# Residue replacements in a minibinder against an RNA polymerase sigma factor

The target was an RNA polymerase sigma factor from Hyphomicrobiales.

Target sequence: MSPSVRSELPMLLPRLRRYAYALCQSSALADDLVQSACERALLQSSSWTPGTRLDAWVFRIIRNCWIDGVRRARVQAEVEGAEASDMVIDGERHALSRVEFSQIAERVEDLPWEQREVLLLVCVDELSYRETADILNVPIGTVMSRLARARKRLVEAYGHETDVRERG

Starting binder sequence: MEEHPKFFPLYKIALAIAALFMILTPDDENEDDDDDEEIEEIKEAYKKVVRFVVTAPDNGEPPDYPQLERLMRNLIRDVFRFRRRR

In silico complex, binder last:
Amino acid sequence: MSPSVRSELPMLLPRLRRYAYALCQSSALADDLVQSACERALLQSSSWTPGTRLDAWVFRIIRNCWIDGVRRARVQAEVEGAEASDMVIDGERHALSRVEFSQIAERVEDLPWEQREVLLLVCVDELSYRETADILNVPIGTVMSRLARARKRLVEAYGHETDVRERG
Amino acid sequence: MEEHPKFFPLYKIALAIAALFMILTPDDENEDDDDDEEIEEIKEAYKKVVRFVVTAPDNGEPPDYPQLERLMRNLIRDVFRFRRRR
């Protein structure tokens, strides 16, 4: 087993968890996915080519675990993030952040998982389009088109919901 | 029983923030005008929230949620002001 994989996996865990959450939309399933991917990475550490990006290699393992079967089990996973709407007290500011955030979060949950993963890597982890393409093993044009489709879906959902542009 | 009202999962916050940023940024073709200055201010507010999320401790300690709430509120307000003007 390669010392580099064992020693560097813990430093990747926050990124791996966020990526798994983007796929699974459940903390319990995401933790299971990360555990499975780390176990596989350790068992197959000799398959990693030293000098190449370890994060890309582990992200591919996570993605393969998800595709192979974990995605079908997540339908029954518990849901996180719900909040009661009781905030007459701290008025406008509290209400704005909760309502607007919940609407945005719902739209993200409706995206196909391929679009969510690219959104996370590019916008949250601040990876370049090329770095993202390398991690996902897809052409750079695929990264760009997935982001464009995600944007189109999010903008359409916003435009349809807000009648502000029509009252003019 | 999953989420407490005081703790919103950081991964959901990160993805919602990324969605907000995607709504604001054009595809990369249309970015000339005075709107560029407003967009850059929104990008800076977005970067502050992202930096908070990615640097938050992953060791069981709670993050500074009051600071996160302030950063989120500023970003959301700037975004909706920009959209309202359009």

All structures and outcomes described here were predicted computationally, and none was measured in an experiment.

## Design 1: Ala18→Gly

Ala18, in the binder's first helix, lay against target Leu119 and Cys123. Its replacement with glycine left predicted binding about the same. Gly18 only grazed these residues and target Val124, and the binder shifted, gaining contacts through Met22 and Phe80 while losing others through Tyr46 and Val50. The methyl group appeared dispensable, and the starting design remained the parent sequence.

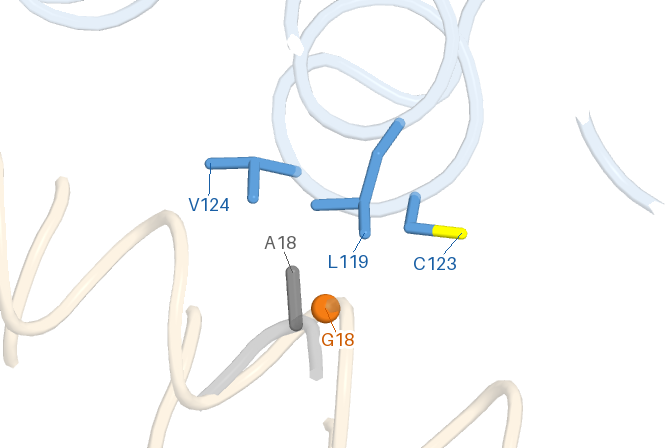
Ala18→Gly beside target Leu119, Cys123 and Val124, with the old side chain in gray, the new one in orange and target residues in blue. Dashes in these pictures mark polar contacts in a single prediction; some don't hold up in repeat predictions, and the text doesn't count them.

## Design 2: Leu15→Val

Leu15 of the first helix contacted target Ala22, Val108 and Leu120. With valine there, the design was a poorer predicted binder and was not kept. It could not be placed reliably on the target, so its contacts were unknown. A shorter, β-branched side chain may have failed to reach the hydrophobic patch, and valine is also less favorable in a helix.

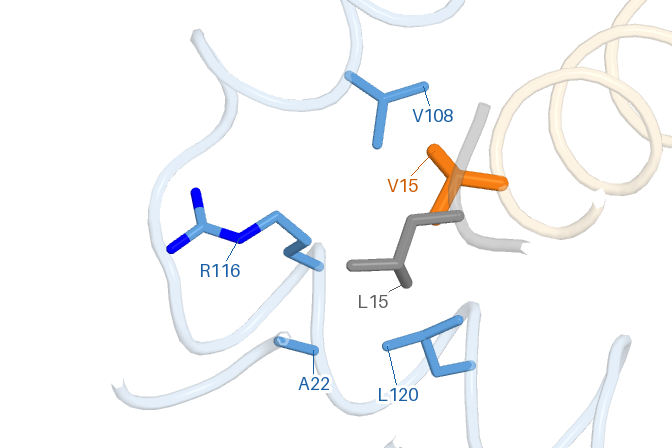
Leu15→Val with target Ala22, Val108, Arg116 and Leu120.

## Design 3: Ile23→Leu

Ile23, near the end of the first helix, touched target Leu154, Val155 and Tyr158. Leucine gave a poorer predicted binder, and isoleucine was retained. Again, no dependable bound arrangement emerged. Because the two residues are isomers, the result suggested that side-chain shape mattered here.

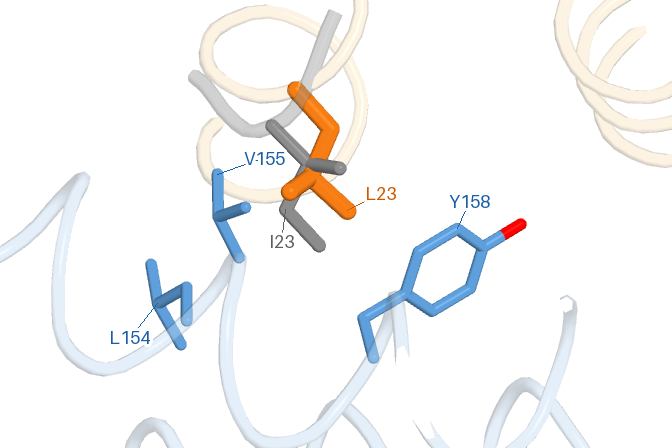
Ile23→Leu with target Leu154, Val155 and Tyr158.

## Design 4: Pro57→Met

Pro57, in the binder's second helix, had no persistent contact with the target. Replacing it with methionine produced a far better predicted binder, which became the parent sequence.

Met57 rested against target Arg18, and the binder settled differently. Its Phe8 reached target Tyr21 and Ser27, and its Tyr11 hydrogen-bonded to the backbone of target Ala22, although its Ala16 left target Ile104. The long side chain probably supplied packing that proline could not, and removing proline may also have relaxed the helix.

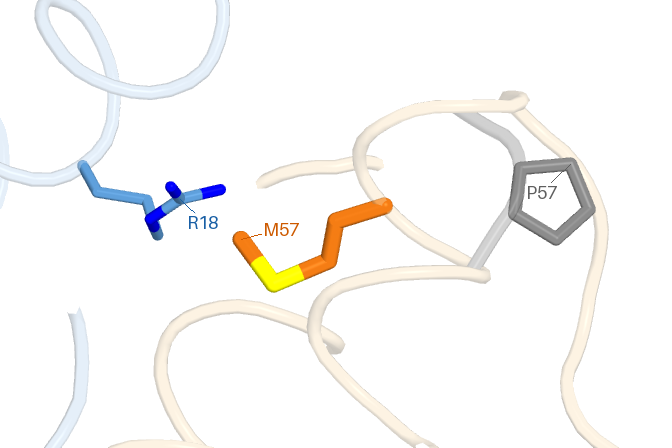
Pro57→Met near target Arg18, with the previous binder superimposed on the new pose.

## Design 5: Phe8→Glu + Leu15→Met

In the parent sequence, Phe8 touched target Tyr21, Gln25 and Ser27, while Leu15 touched target Val108, Arg116, Leu119 and Leu120. The double replacement was a better predicted binder and was carried forward.

Glu8 stayed against target Tyr21 and added a hydrogen bond to it. Met15 kept the three hydrophobic partners but not Arg116, and binder Tyr11 lost its hydrogen bond to the target backbone. A carboxylate suits a tyrosine hydroxyl, and methionine offers the reach that valine lacked, but the two contributions could not be separated.

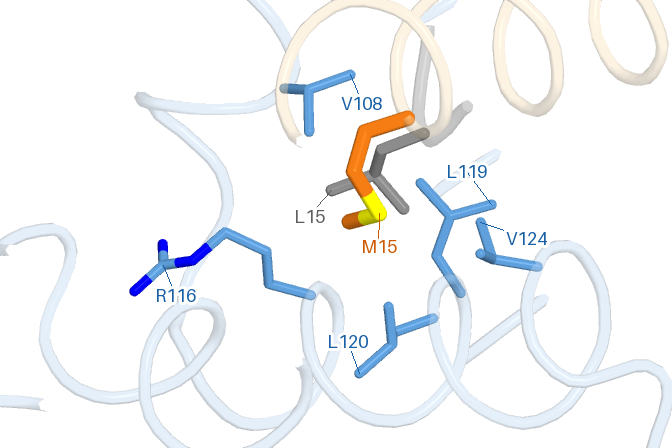
Leu15→Met with target Val108, Arg116, Leu119, Leu120 and Val124.

## Design 6: Asp58→Leu + Arg77→Glu

Asp58 of the second helix touched target Pro14 and formed a salt bridge with target Arg18, whereas Arg77 of the third helix had no stable target contact. This design was a poorer predicted binder and was set aside. Leu58 kept only the Pro14 contact, Glu77 did not engage the target, and binder Asp27 lost its salt bridge to target Arg151. The missing charge pairs were a plausible cause.

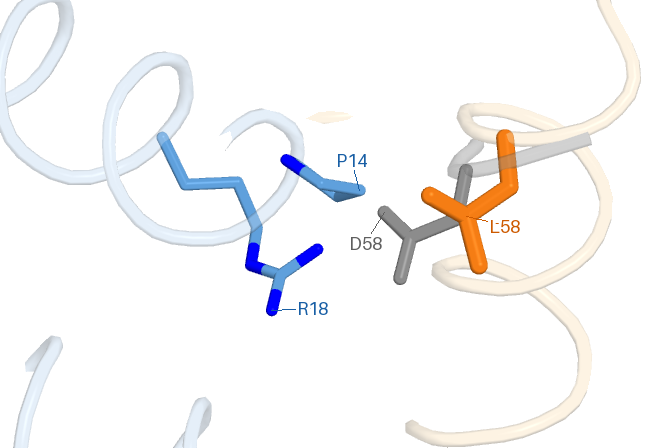
Asp58→Leu with target Pro14 and Arg18.

## Design 7: Phe7→Met + Lys12→Gly + Thr25→Arg

In the first helix, Phe7 lay against target Arg17, Arg18 and Tyr21, and Lys12 paired with target Glu109. Thr25, in the following loop, made a backbone hydrogen bond to target Arg151. Together the replacements yielded a poorer predicted binder, and none was kept.

Met7 no longer reached target Arg18, Gly12 lost the salt bridge and merely brushed target Met87, and Arg25 preserved the backbone bond. Reduced packing, the lost charge pair or a flexible glycine within the helix could each have contributed.

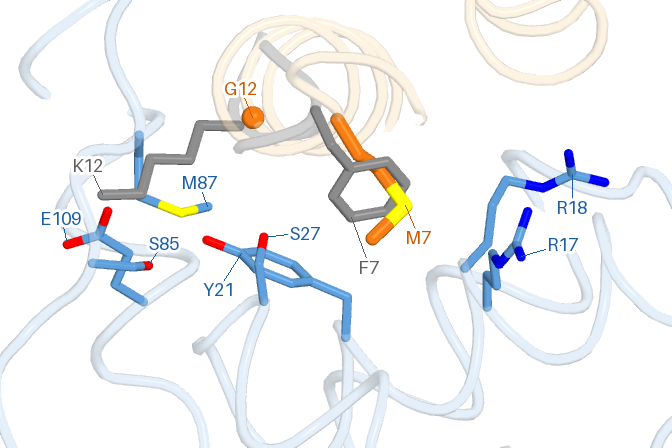
Phe7→Met and Lys12→Gly with target residues including Arg17, Arg18, Tyr21, Met87 and Glu109.

## Design 8: Leu20→Met + Met22→Lys

Binder Leu20 contacted target Phe101 and Ile104. Binder Met22 contacted target Leu119, Cys123, Leu147 and Arg151, with a backbone hydrogen bond to the last. The design was neither a better nor a poorer predicted binder, so the parent sequence stood. Met20 extended to target Glu100 and Tyr158, while Lys22 kept the hydrogen bond but packed only against target Cys123 and Leu147. A gain at one position may have offset a loss at the other.

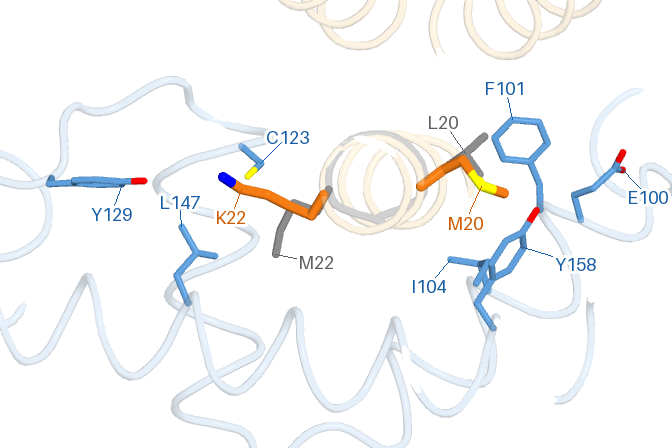
Leu20→Met and Met22→Lys with target residues including Glu100, Phe101, Ile104, Cys123, Leu147 and Tyr158.

## Design 9: Lys6→Met + Met22→Tyr + Asp27→Lys

Binder Lys6 grazed target Ile89, Met22 occupied the patch just described, and Asp27 in the binder loop paired with target Arg151. A poorer predicted binder resulted, and the parent sequence was retained. Neither Met6 nor Lys27 held a target contact, and Tyr22 lost both target Leu119 and the backbone hydrogen bond. Weakened interactions around Arg151, including the charge reversal, offered a likely explanation, although no replacement was tested alone.

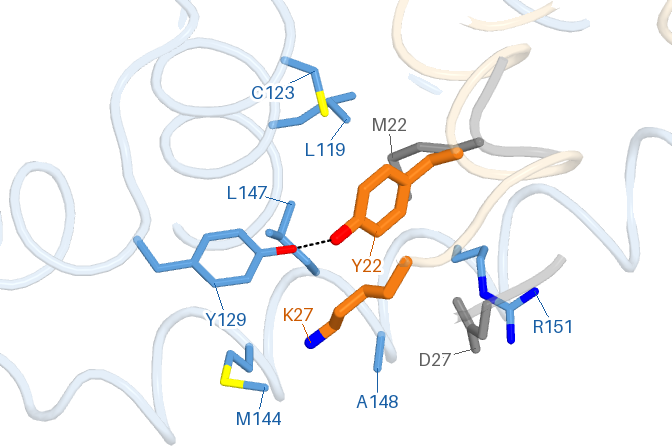
Met22→Tyr and Asp27→Lys with target residues including Leu119, Cys123, Leu147 and Arg151.

## Design 10: Glu69→Gln

Glu69 of the third helix made only glancing contact with target His94 and Ala95. Predicted binding was essentially unchanged with glutamine, which was not adopted. Gln69 had no lasting target contact, consistent with a peripheral position where charge mattered little.

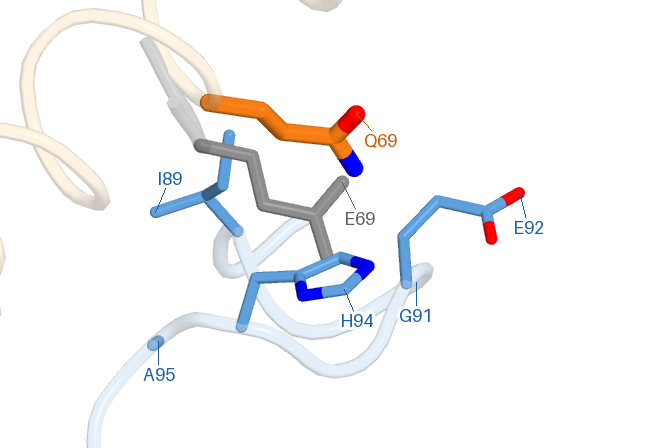
Glu69→Gln with target Ile89, Gly91, Glu92, His94 and Ala95.

## Design 11: Phe80→Tyr

Phe80, also in the third helix, rested on target Glu100. The tyrosine design was a comparable predicted binder and was not carried forward. Tyr80 did not contact the target consistently, which suggested that the original contact had contributed little.

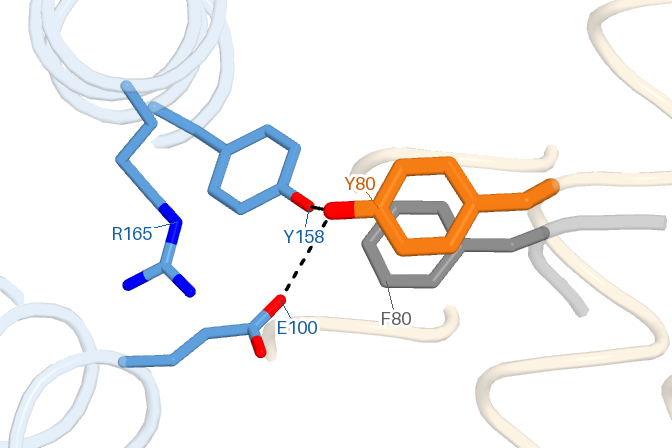
Phe80→Tyr with target Glu100, Tyr158 and Arg165.

## Design 12: Ile13→Arg + Ala18→Gly + Val50→Ile

Ile13 and Ala18 of the first helix touched target Leu96 and Cys123, respectively, and Val50 of the second helix touched target Val124. The combination proved a better predicted binder and became the parent sequence.

Arg13 lay against target Phe101, Gly18 skimmed target Leu119 and Cys123, and Ile50 stayed on Val124. The binder shifted, bringing its Ala16, Val54 and Ile76 onto target Ile104, Val124 and Val99, respectively. Arginine can interact favorably with an aromatic ring, and isoleucine adds hydrophobic bulk, so either may have helped. Gly18 alone had been neutral, though in an earlier sequence.

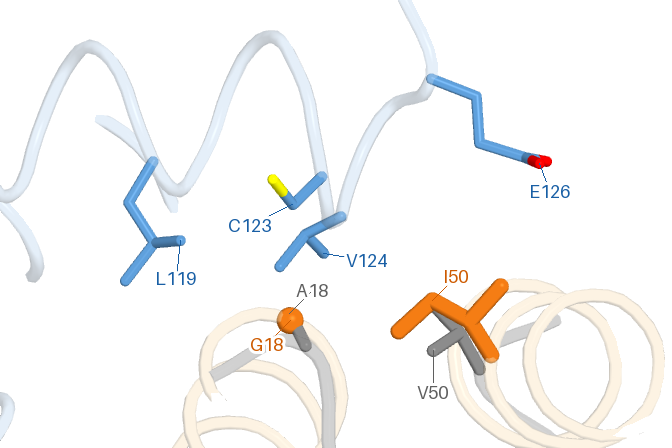
Val50→Ile and Ala18→Gly with target Leu119, Cys123, Val124 and Glu126.

## Design 13: Asp58→Leu + Arg83→Leu

Binder Asp58 still paired with target Arg18, while Arg83 of the third helix had no regular target partner. With leucine at both positions, the design was a far poorer predicted binder and was discarded. Leu58 traded the salt bridge for contact with target Pro14, and Leu83 remained unengaged. The binder's Asp27 salt bridge and its new Val54 and Ile76 contacts also disappeared, so the penalty may have reflected disruption at several sites.

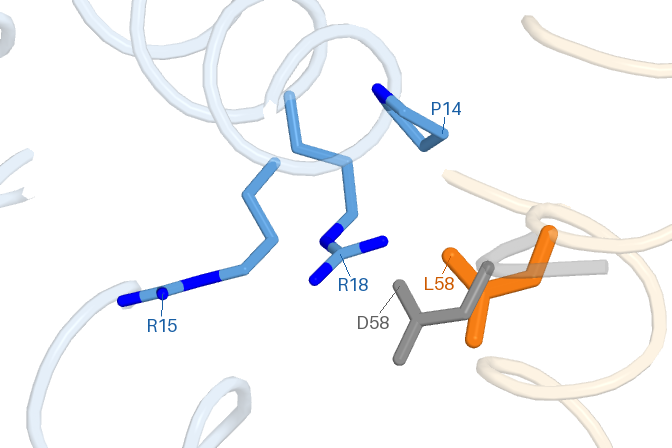
Asp58→Leu with target Pro14, Arg15 and Arg18.

## Design 14: Lys47→Arg + Val54→Asp + Ile76→Arg

In the second helix, Lys47 lightly touched target Glu126 and Val54 contacted target Val124. Ile76 of the third helix sat against target Val99, Glu100, Phe101 and Ile104. These replacements made a far poorer predicted binder and were not retained.

Arg47, Asp54 and Arg76 formed salt bridges with target Glu126, Arg18 and Glu100, respectively. However, the former hydrophobic contacts at positions 54 and 76 were gone, Arg76 approached the like-charged target Arg165, and the binder moved so that its Phe7 lost its packing. The new charge pairs apparently could not compensate.

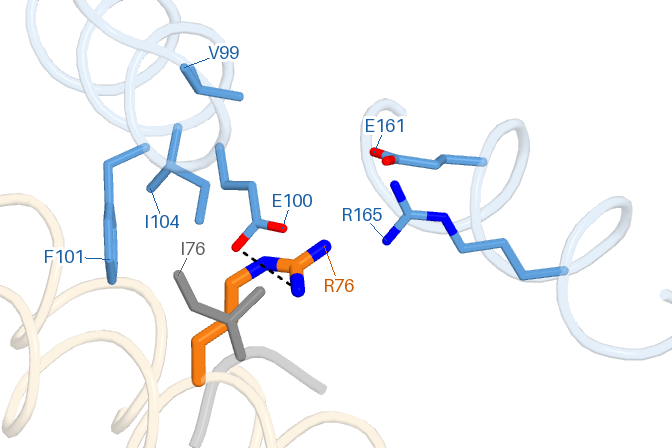
Ile76→Arg with target Val99, Glu100, Phe101, Ile104, Glu161 and Arg165.

## Design 15: Asp58→Leu

Binder Asp58, the salt-bridge partner of target Arg18, was replaced on its own. The design was a poorer predicted binder, and aspartate stayed. Leu58 touched target Pro14, and no other contacts changed apart from the lost salt bridge. This pointed to the charge pair as the useful feature and suggested that its loss had contributed in designs 6 and 13.

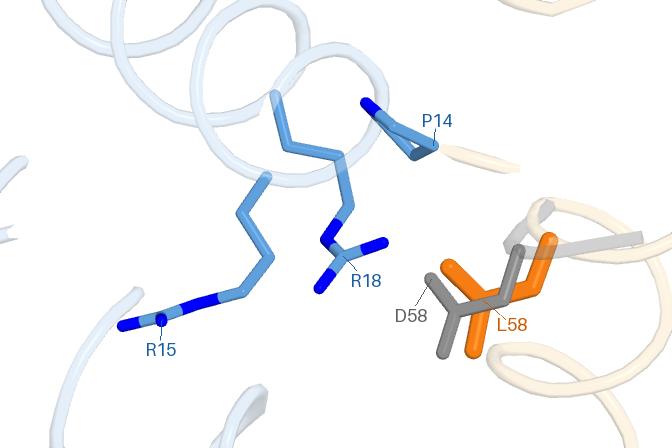
Asp58→Leu beside target Pro14, Arg15 and Arg18.

## Design 16: Arg13→Lys

Binder Arg13 lay against target Phe101. Lysine made the design a poorer predicted binder, leaving the parent sequence in place. Lys13 held no stable target contact, and binder Ile76 and Phe80 both lost target Val99. Positive charge alone seemed insufficient, perhaps because the flat guanidinium group of arginine fitted the ring better.

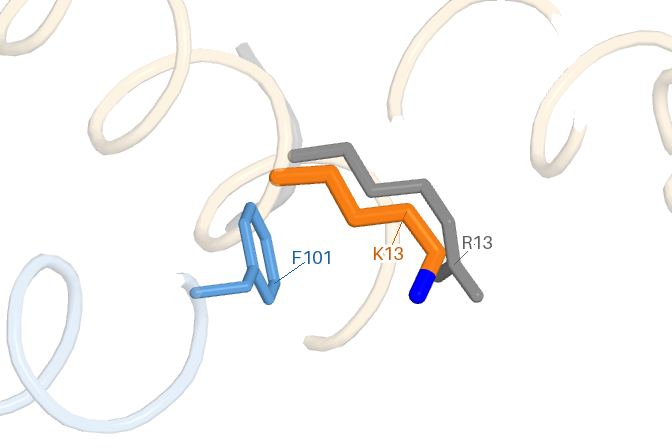
Arg13→Lys with target Phe101.

## Final design and target preferences

Design 12 was the best overall and a far better predicted binder than the starting sequence, with a confidently modelled interface. It carried Phe8→Glu + Ile13→Arg + Leu15→Met + Ala18→Gly + Val50→Ile + Pro57→Met.

Final binder sequence: MEEHPKFEPLYKRAMAIGALFMILTPDDENEDDDDDEEIEEIKEAYKKVIRFVVTAMDNGEPPDYPQLERLMRNLIRDVFRFRRRR

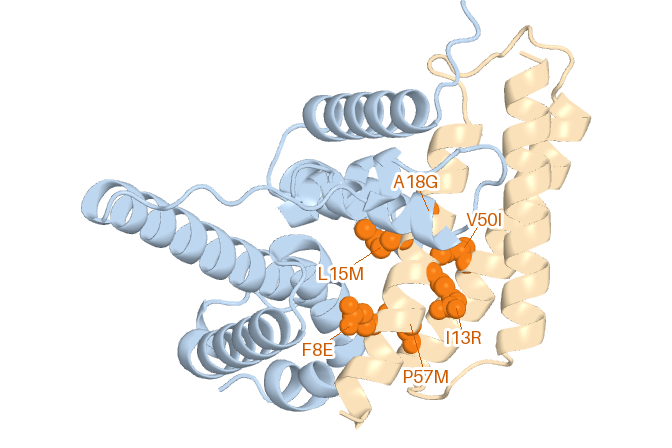
The final complex, with the target in pale blue, the binder in pale orange and side chains that differ from the start as orange spheres.

The predictions favored a largely hydrophobic interface centered on the binder's first helix. Position 15 suited a long nonpolar side chain against target Val108, Leu119 and Leu120, and position 23 suited isoleucine against target Leu154 and Tyr158. Binder Met22 spanned target Leu119, Cys123, Leu147 and Arg151, while the aromatic Phe7 and Tyr11 met target Tyr21. From the other helices, Ile50 and Val54 covered target Val124, and Ile76 covered the patch around target Phe101. Methionine in place of proline at position 57, against target Arg18, gave the only large gain traceable to one replacement.

Around this core, the predictions favored aspartate at binder position 58 opposite target Arg18, and arginine over lysine at position 13 against target Phe101. The best design also paired its Glu8, Lys12 and Asp27 with target Tyr21, Glu109 and Arg151, although these positions were varied only in combination. The single replacements at binder positions 18, 69 and 80 made little difference. The predictions disfavored valine at 15, leucine at 23 or 58, and a combination that exchanged hydrophobic packing at 54 and 76 for additional salt bridges.